# A nanobody at the loop and helix of a Bradyrhizobium DUF6894 protein

An isoleucine on a loop marked one side of the binding site on the target, a DUF6894 domain-containing protein from an unclassified Bradyrhizobium. The binder was a 126-residue nanobody, numbered here sequentially rather than by an antibody scheme. All structures and effects on binding came from a computer model, and none was measured.

Target sequence: MPQYRFDLIGELAARDITGHECMNDTEARRDGDLLAHRLVSEKPSLLSDRNFIIVRNDKGDEIYRAPLALH

Starting nanobody: DVQLVESGGGLVQAGGSLRLSCAASGFTFSSYAMYWGRQAPGKGREWVSGINPDGSNTAYASSVKGRFTISRDNAKNTLYLQMNNLKPEDTALYYCVKPDEKKYGWLALILGIAYWGQGTQVTVSS

Backbone model:
């Protein structure tokens, strides 16, 4: 199964050194959205249009970014 | 019970070296990313370095990159931090950190919901 990495960028930075397997890019994008929602929910100070979860594939390509923002 | 016991701290002159150790028990050590954090007097906790489960991938805070080296020995359930060219601003209580989840290891550090040891004091004099 393909491996994806989920980095936090913006006002704080954190690199995903482990990654995890997702079925495909669609599932990885969904996981990125769920992680972003969890972060805003549990730590509201991260709510900002400058903060993102960056989803990368096993080649290192950014395939998606999930904003830490309300819709 | 998760136990993390740090050792190897002490008083050292600027430019010196120390090697920190963390003995881990109560979980499958080889299955988790592990981290070093620190807390300087009057400041919040700060992440320092991280290493993935098999040791093949590492990350460092910009303030320590090139000077500190994280490593692990999964056969001995031990995490290490080699600290070279120490500076007074490295003075802190250093913590071994286990995330509570295997995915998004950094998440526990950001949310403060990880297991932290009692810490080992590193004091760097000029």
């Amino acid at each position: 199964m393909p491996q994806y990495r989920f980095d936090l960028i913006g006002e704080l930075a954190a690199r995903d050194i482990t990654g995890h397997e997702c079925m495909n890019d669609t599932e990885a994008r969904r996981d990125g959205d769920l992680l972003a929602h969890r972060l805003v929910s549990e730590k509201p100070s991260l709510l900002s249009d400058r903060n993102f979860i960056i989803v990368r594939n096993d080649k290192g390509d950014e395939i998606y970014r999930a904003p830490l923002a309300l819709h | 019970d998760v136990q993390l016991v740090e050792s190897g701290g002490g008083l050292v002159q600027a430019g010196g070296s120390l090697r920190l150790s963390c003995a881990a028990s109560g979980f499958t050590f080889s299955s988790y990313a592990m981290y070093w954090g620190r807390q300087a007097p009057g400041k919040g906790r700060e992440w320092v370095s991280g290493i993935n489960p098999d040791g093949s991938n590492t990350a460092y805070a910009s303030s320590v990159k090139g000077r500190f080296t994280i490593s692990r020995d999964n056969a001995k359930n031990t995490l290490y931090l080699q600290m070279n060219n120490l500076k007074p601003e490295d003075t802190a209580l250093y913590y071994c950190v286990k995330p509570d989840e295997k995915k998004y290891g950094w998440l526990a550090l950001i949310l403060g919901i990880a297991y932290w040891g009692q810490g080992t004091q590193v004091t760097v004099s000029s």

The nanobody's CDR1 and CDR2 met the target loop at Ile17. Its CDR3 lay across the target's strand residue Phe6 and a helix bearing Leu35, Arg38, Leu39 and Glu42. Each step edited the running best, initially the starting design, and was compared with it.

## The loop and the helix edge

The first step changed Gly50 to Lys in CDR2, and predicted binding was much weaker. Gly50 had only grazed the target's Ile17, and the variant could not be placed reliably on the target. A long, charged side chain may not have fitted where there had been none.

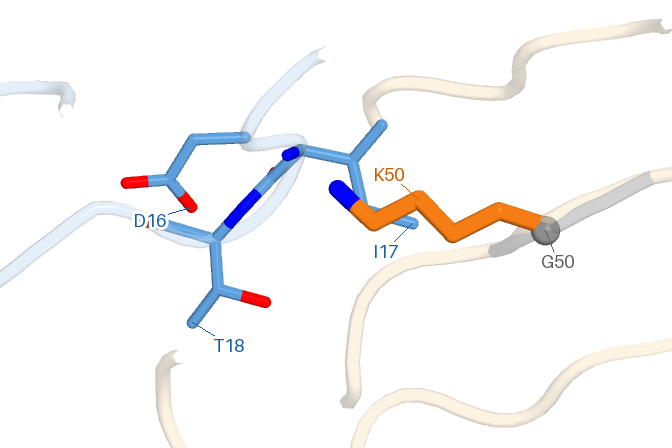
Gly50 to Lys, overlaid on the earlier pose, with the old residue in gray, the new side chain in orange and target Asp16, Ile17 and Thr18 in blue. In every panel, a dashed line is a polar contact in that particular model; the description keeps to bonds found in a majority of the models.

Ile113 to Glu, in CDR3, scored below the running best. The isoleucine had lightly brushed the target's Arg38, and the variant's pose was uncertain. An acid might seem to suit that arginine, but the target's Glu42 lay one helical turn away and may have repelled it.

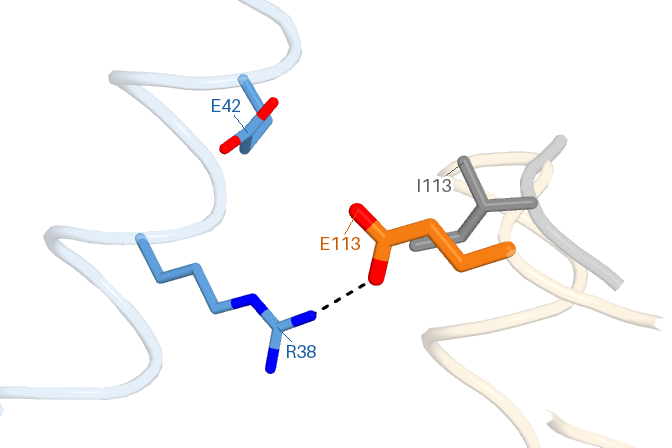
Ile113 to Glu, with target Arg38 and Glu42.

## The hydrophobic face under CDR3

Tyr104 to Lys was predicted to weaken binding greatly. The CDR3 tyrosine had rested against the target's Phe6, His20 and Leu35, and no dependable pose emerged for the lysine. A flexible, charged chain was probably a poor substitute on this largely aromatic and nonpolar patch.

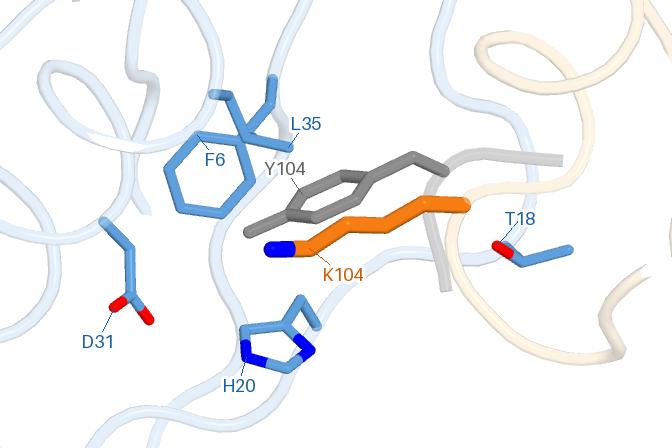
Tyr104 to Lys, with target Phe6, His20 and Leu35.

Asn52 to Leu together with Tyr104 to Ile scored far below the running best. The CDR2 asparagine had lain against the target's Ile17, so both edits altered existing contacts. Isoleucine offered nonpolar surface without tyrosine's reach or polar tip, but with the pose unresolved, neither edit could be singled out.

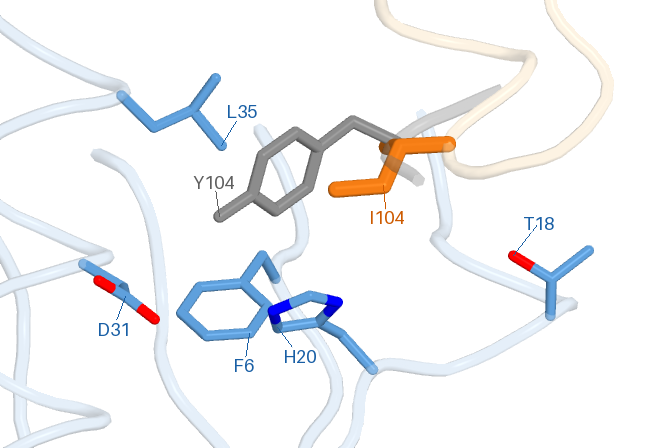
Tyr104 to Ile, with target Phe6, His20 and Leu35.

With Ile51 to Met and Leu107 to Gly, predicted binding was again much weaker. Ile51 in CDR2 had been marginal to the target's Ile17, whereas Leu107 in CDR3 had leaned on the target's Leu35, Arg38 and Leu39. Removing that side chain plausibly left a gap, although the paired edit and an unreliable pose kept the cause open.

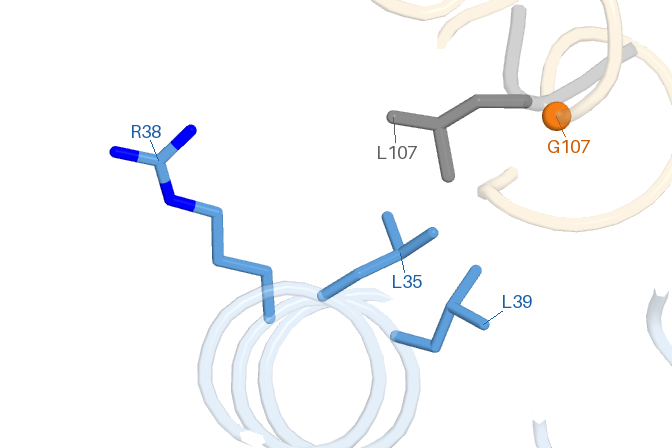
Leu107 to Gly, with target Leu35, Arg38 and Leu39.

## Around the target's Ile17 and Thr18

Tyr35 to Asp, in CDR1, scored far below the running best. The tyrosine had covered part of the target's Ile17, and the model found no convincing placement for the variant. A short carboxylate, costly to strip of water, probably could not replace a ring against a hydrocarbon side chain.

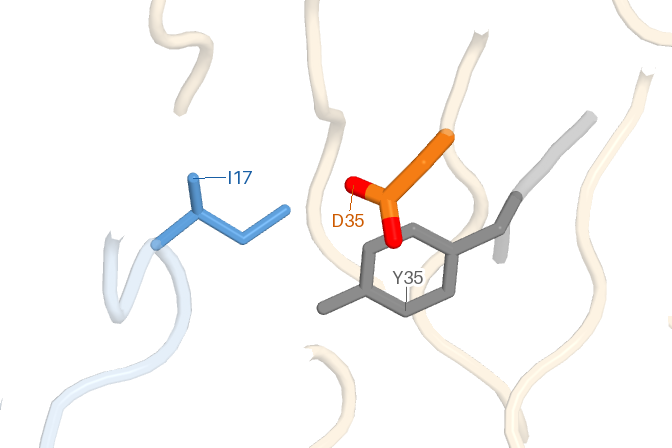
Tyr35 to Asp, with target Ile17.

Pro53 to Val was predicted to weaken binding. The CDR2 proline had sat against the target's Thr18, and the valine's contacts could not be established. The two are similar in size, so proline's restraint on the backbone may have been what mattered.

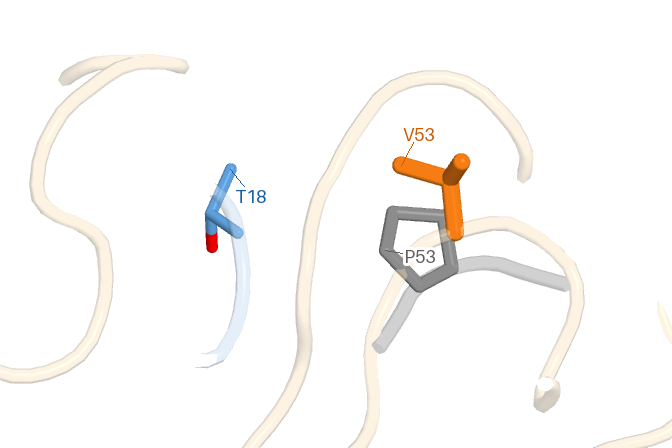
Pro53 to Val, with target Thr18.

## The nonpolar surface beside the helix

Predicted binding was weaker with Leu107 to Phe. The leucine had fitted against the target's Leu35, Arg38 and Leu39, while the phenylalanine variant had no trustworthy pose. Taken with the earlier glycine pair, this suggested a space suited to a medium-sized aliphatic side chain.

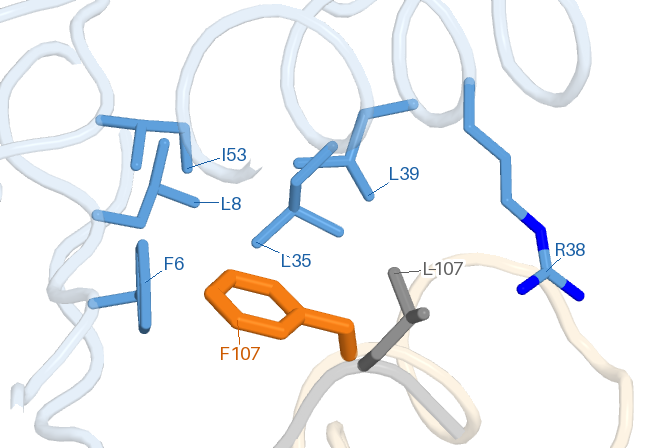
Leu107 to Phe, with target Leu35, Arg38 and Leu39.

The next step combined Gly50 to Ser with Ile110 to Met and scored far below the running best. Gly50 had skirted the target's Ile17, and Ile110 in CDR3 had only glancing contact with the target's Leu8, Leu12, Leu39, Lys43 and Leu46. The variant's pose was unclear. Even serine may have crowded position 50, but the methionine could also have been responsible.

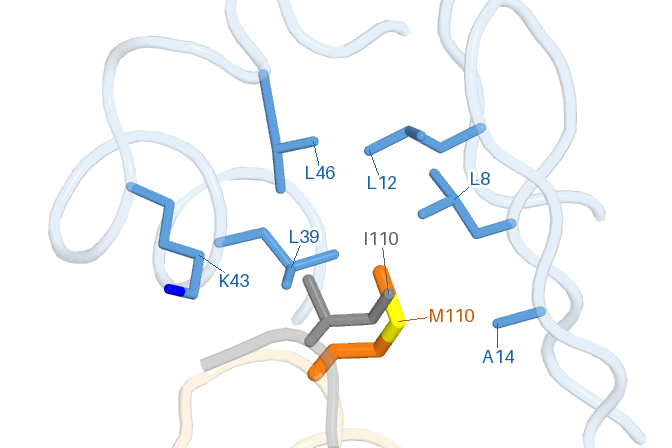
Ile110 to Met, with target Leu8, Leu12, Leu39, Lys43 and Leu46.

Tyr104 to Phe was predicted to weaken binding sharply. The ring that had met the target's Phe6, His20 and Leu35 remained, yet the variant could not be positioned with confidence. This implicated the hydroxyl, although the starting contacts showed no hydrogen bond to explain its importance.

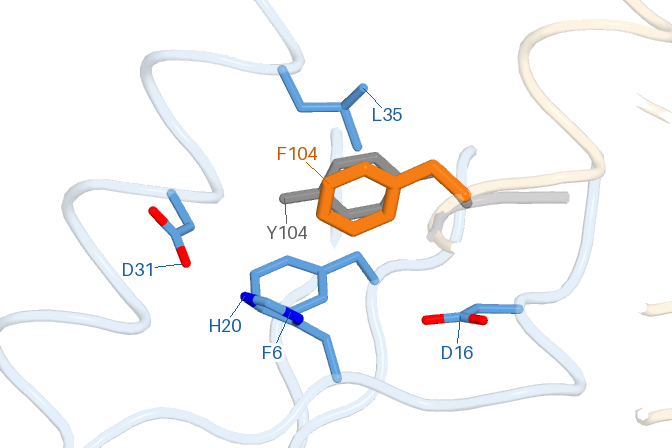
Tyr104 to Phe, with target Phe6, His20, Asp31 and Leu35.

Tyr104 to Val with Ile110 to Leu also scored far below the running best. Valine was probably too short to span the target's Phe6, His20 and Leu35, while leucine reshaped a peripheral contact. No reliable pose emerged and the edits were not separated, but every replacement at 104 had removed the hydroxyl-bearing ring.

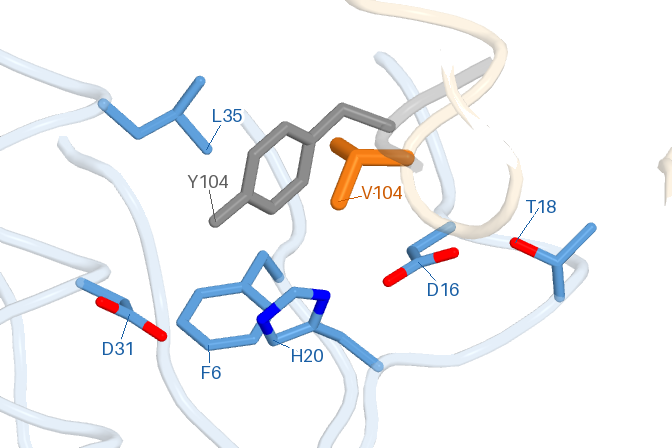
Tyr104 to Val, with target Phe6, His20 and Leu35.

## CDR2 and the loop backbone

Asn52 to Phe made predicted binding much weaker. The asparagine had nestled against the target's Ile17, and the variant's placement was doubtful. As the earlier leucine pair had hinted, this position seemed to prefer a small polar group despite its nonpolar neighbor.

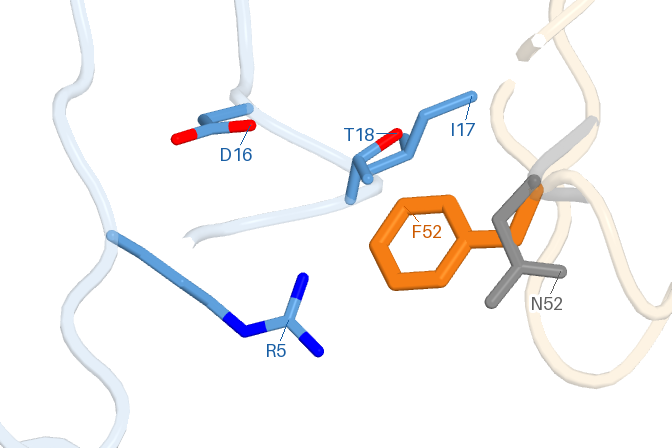
Asn52 to Phe, overlaid on the earlier pose, with target Asp16, Ile17 and Thr18.

Asn57 to Gly scored below the running best. The asparagine had both touched the target's Ile17 and hydrogen-bonded to its backbone. The variant's pose was uncertain, but glycine had no side chain for either role and may also have loosened CDR2.

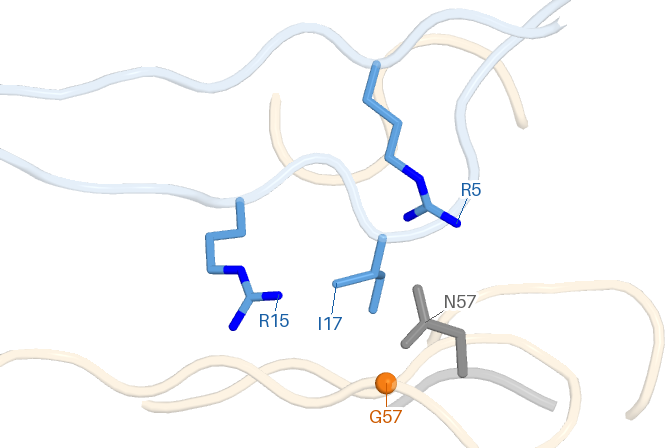
Asn57 to Gly, with target Arg5, Arg15 and Ile17.

## The helix flank and the target's charged residues

Tyr35 to Val with Leu111 to Tyr was predicted to weaken binding greatly. Tyr35 had contacted the target's Ile17, and Leu111 in CDR3 the target's Leu39 and Glu42. Shrinking one side chain and enlarging the other could each have spoiled the fit, and no credible pose distinguished the two.

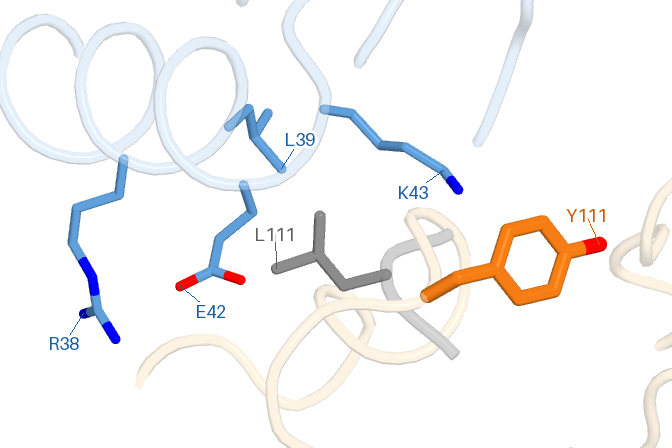
Leu111 to Tyr, with target Leu39 and Glu42.

Ile113 to Lys scored far above the running best and took its place. Where isoleucine had only brushed the target's Arg38, lysine formed a salt bridge with the target's Glu42. That attraction apparently outweighed the nearby positive charge of Arg38, consistent with the poorer result for glutamate here. The binder's Ile110 also gained contact with target Lys43, while its Leu111 lost contact with target Leu39.

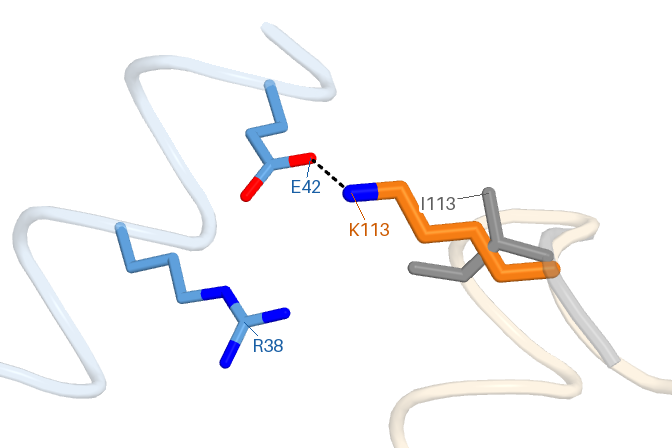
Ile113 to Lys, with target Arg38 and Glu42.

On that design, Asn57 to Asp with Lys103 to Arg was predicted to strengthen binding, and both edits were carried forward. Asp57 gave up the backbone hydrogen bond to the target's Ile17 but still touched that residue, and it formed salt bridges with the target's Arg5 and Arg15. The binder's Asn52 now hydrogen-bonded to the Ile17 backbone instead. Arg103 in CDR3 lay against the target's His20, as the lysine had.

Elsewhere in CDR3, Ile110 exchanged target Lys43 for Leu8, Leu111 regained target Leu39, and Leu107 lost target Arg38. The salt bridges offered a plausible explanation for the gain, but neither edit was tested alone.

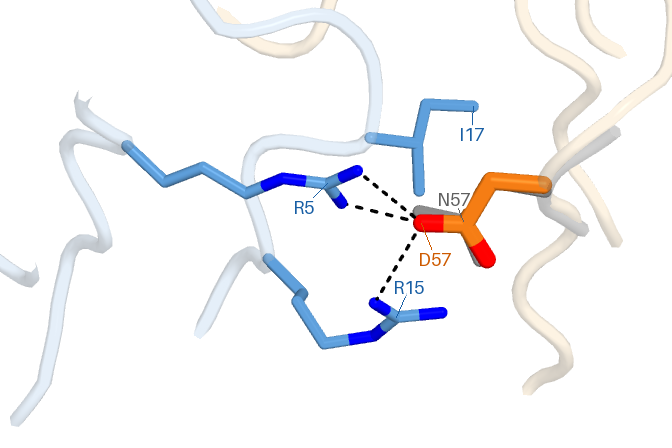
Asn57 to Asp, with target Arg5, Arg15 and Ile17.

## The outer side of CDR3 and the CDR1 contact

Predicted binding was stronger with Leu109 to Phe, which joined the running best. Neither side chain made persistent contact with the target, so the contacts did not explain the result. An effect on the shape of CDR3 was one possibility.

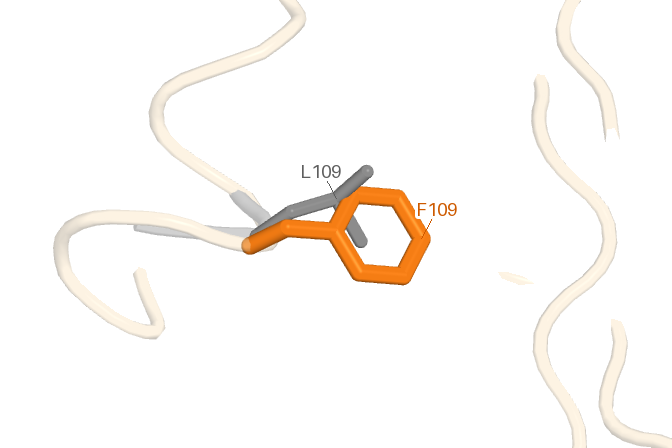
Leu109 to Phe, with no target residue near enough to be drawn.

Tyr35 to Arg scored far below the running best and was discarded. The tyrosine had lain against the target's Ile17, whereas arginine made no lasting contact with the target. In the binder, Asp57 gained contact with target Ile17 and Leu107 with target Leu35 and Leu39, while Ile110 lost target Leu12 and Leu111 lost target Lys43. Together with the aspartate and valine variants, this suggested that Ile17 was best covered by a large, uncharged ring.

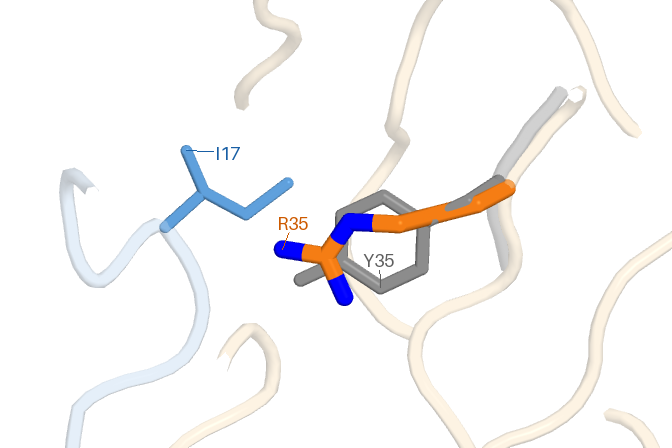
Tyr35 to Arg, with target Ile17.

## The interface as a whole

The best design carried Asn57 to Asp, Lys103 to Arg, Leu109 to Phe and Ile113 to Lys. It scored far above the starting design, and its interface was predicted with confidence.

Final nanobody: DVQLVESGGGLVQAGGSLRLSCAASGFTFSSYAMYWGRQAPGKGREWVSGINPDGSDTAYASSVKGRFTISRDNAKNTLYLQMNNLKPEDTALYYCVKPDEKRYGWLAFILGKAYWGQGTQVTVSS

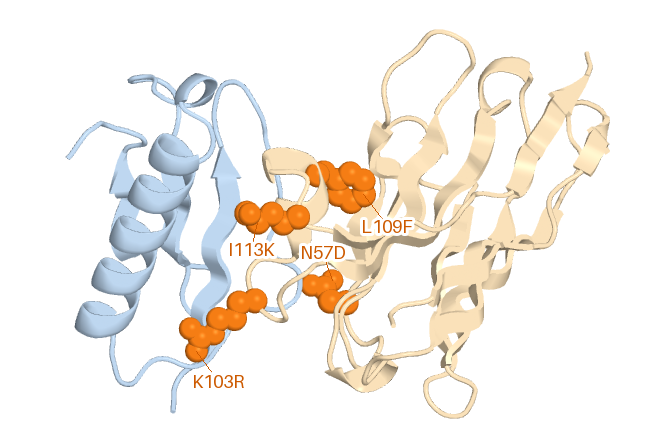
The final complex, with the target in pale blue, the binder in pale orange and the side chains that differ from the start as orange spheres.

The predictions favored a conserved core. The binder's Tyr104, hydroxyl included, suited the target's Phe6, His20 and Leu35. Its Trp106, never edited, hydrogen-bonded to the target's Phe6 backbone and lay among Leu8, Ala14, Asp16, Leu35, Leu39 and Ile53. Binder Ile110 and Leu111 extended the nonpolar contact, and leucine was preferred at 107, although its contacts were not consistent between designs. Around the target's Ile17 and Thr18, the predictions favored a binder with Tyr35, a small polar Asn52, a rigid Pro53 and no side chain at 50.

At the edges, they favored complementary charge: a lysine at binder position 113 for the target's Glu42 and, less certainly, an acid at 57 for the target's Arg5 and Arg15. The binder's unedited Glu101 already paired with the target's Arg38. Phe109 was favored for reasons that remained unclear, and Arg103 only as part of a pair. The changes to avoid, by these predictions, were replacing Tyr35 or Tyr104, adding bulk at 50, 52 or 107, removing the side chain at 57, and placing an acid at 113.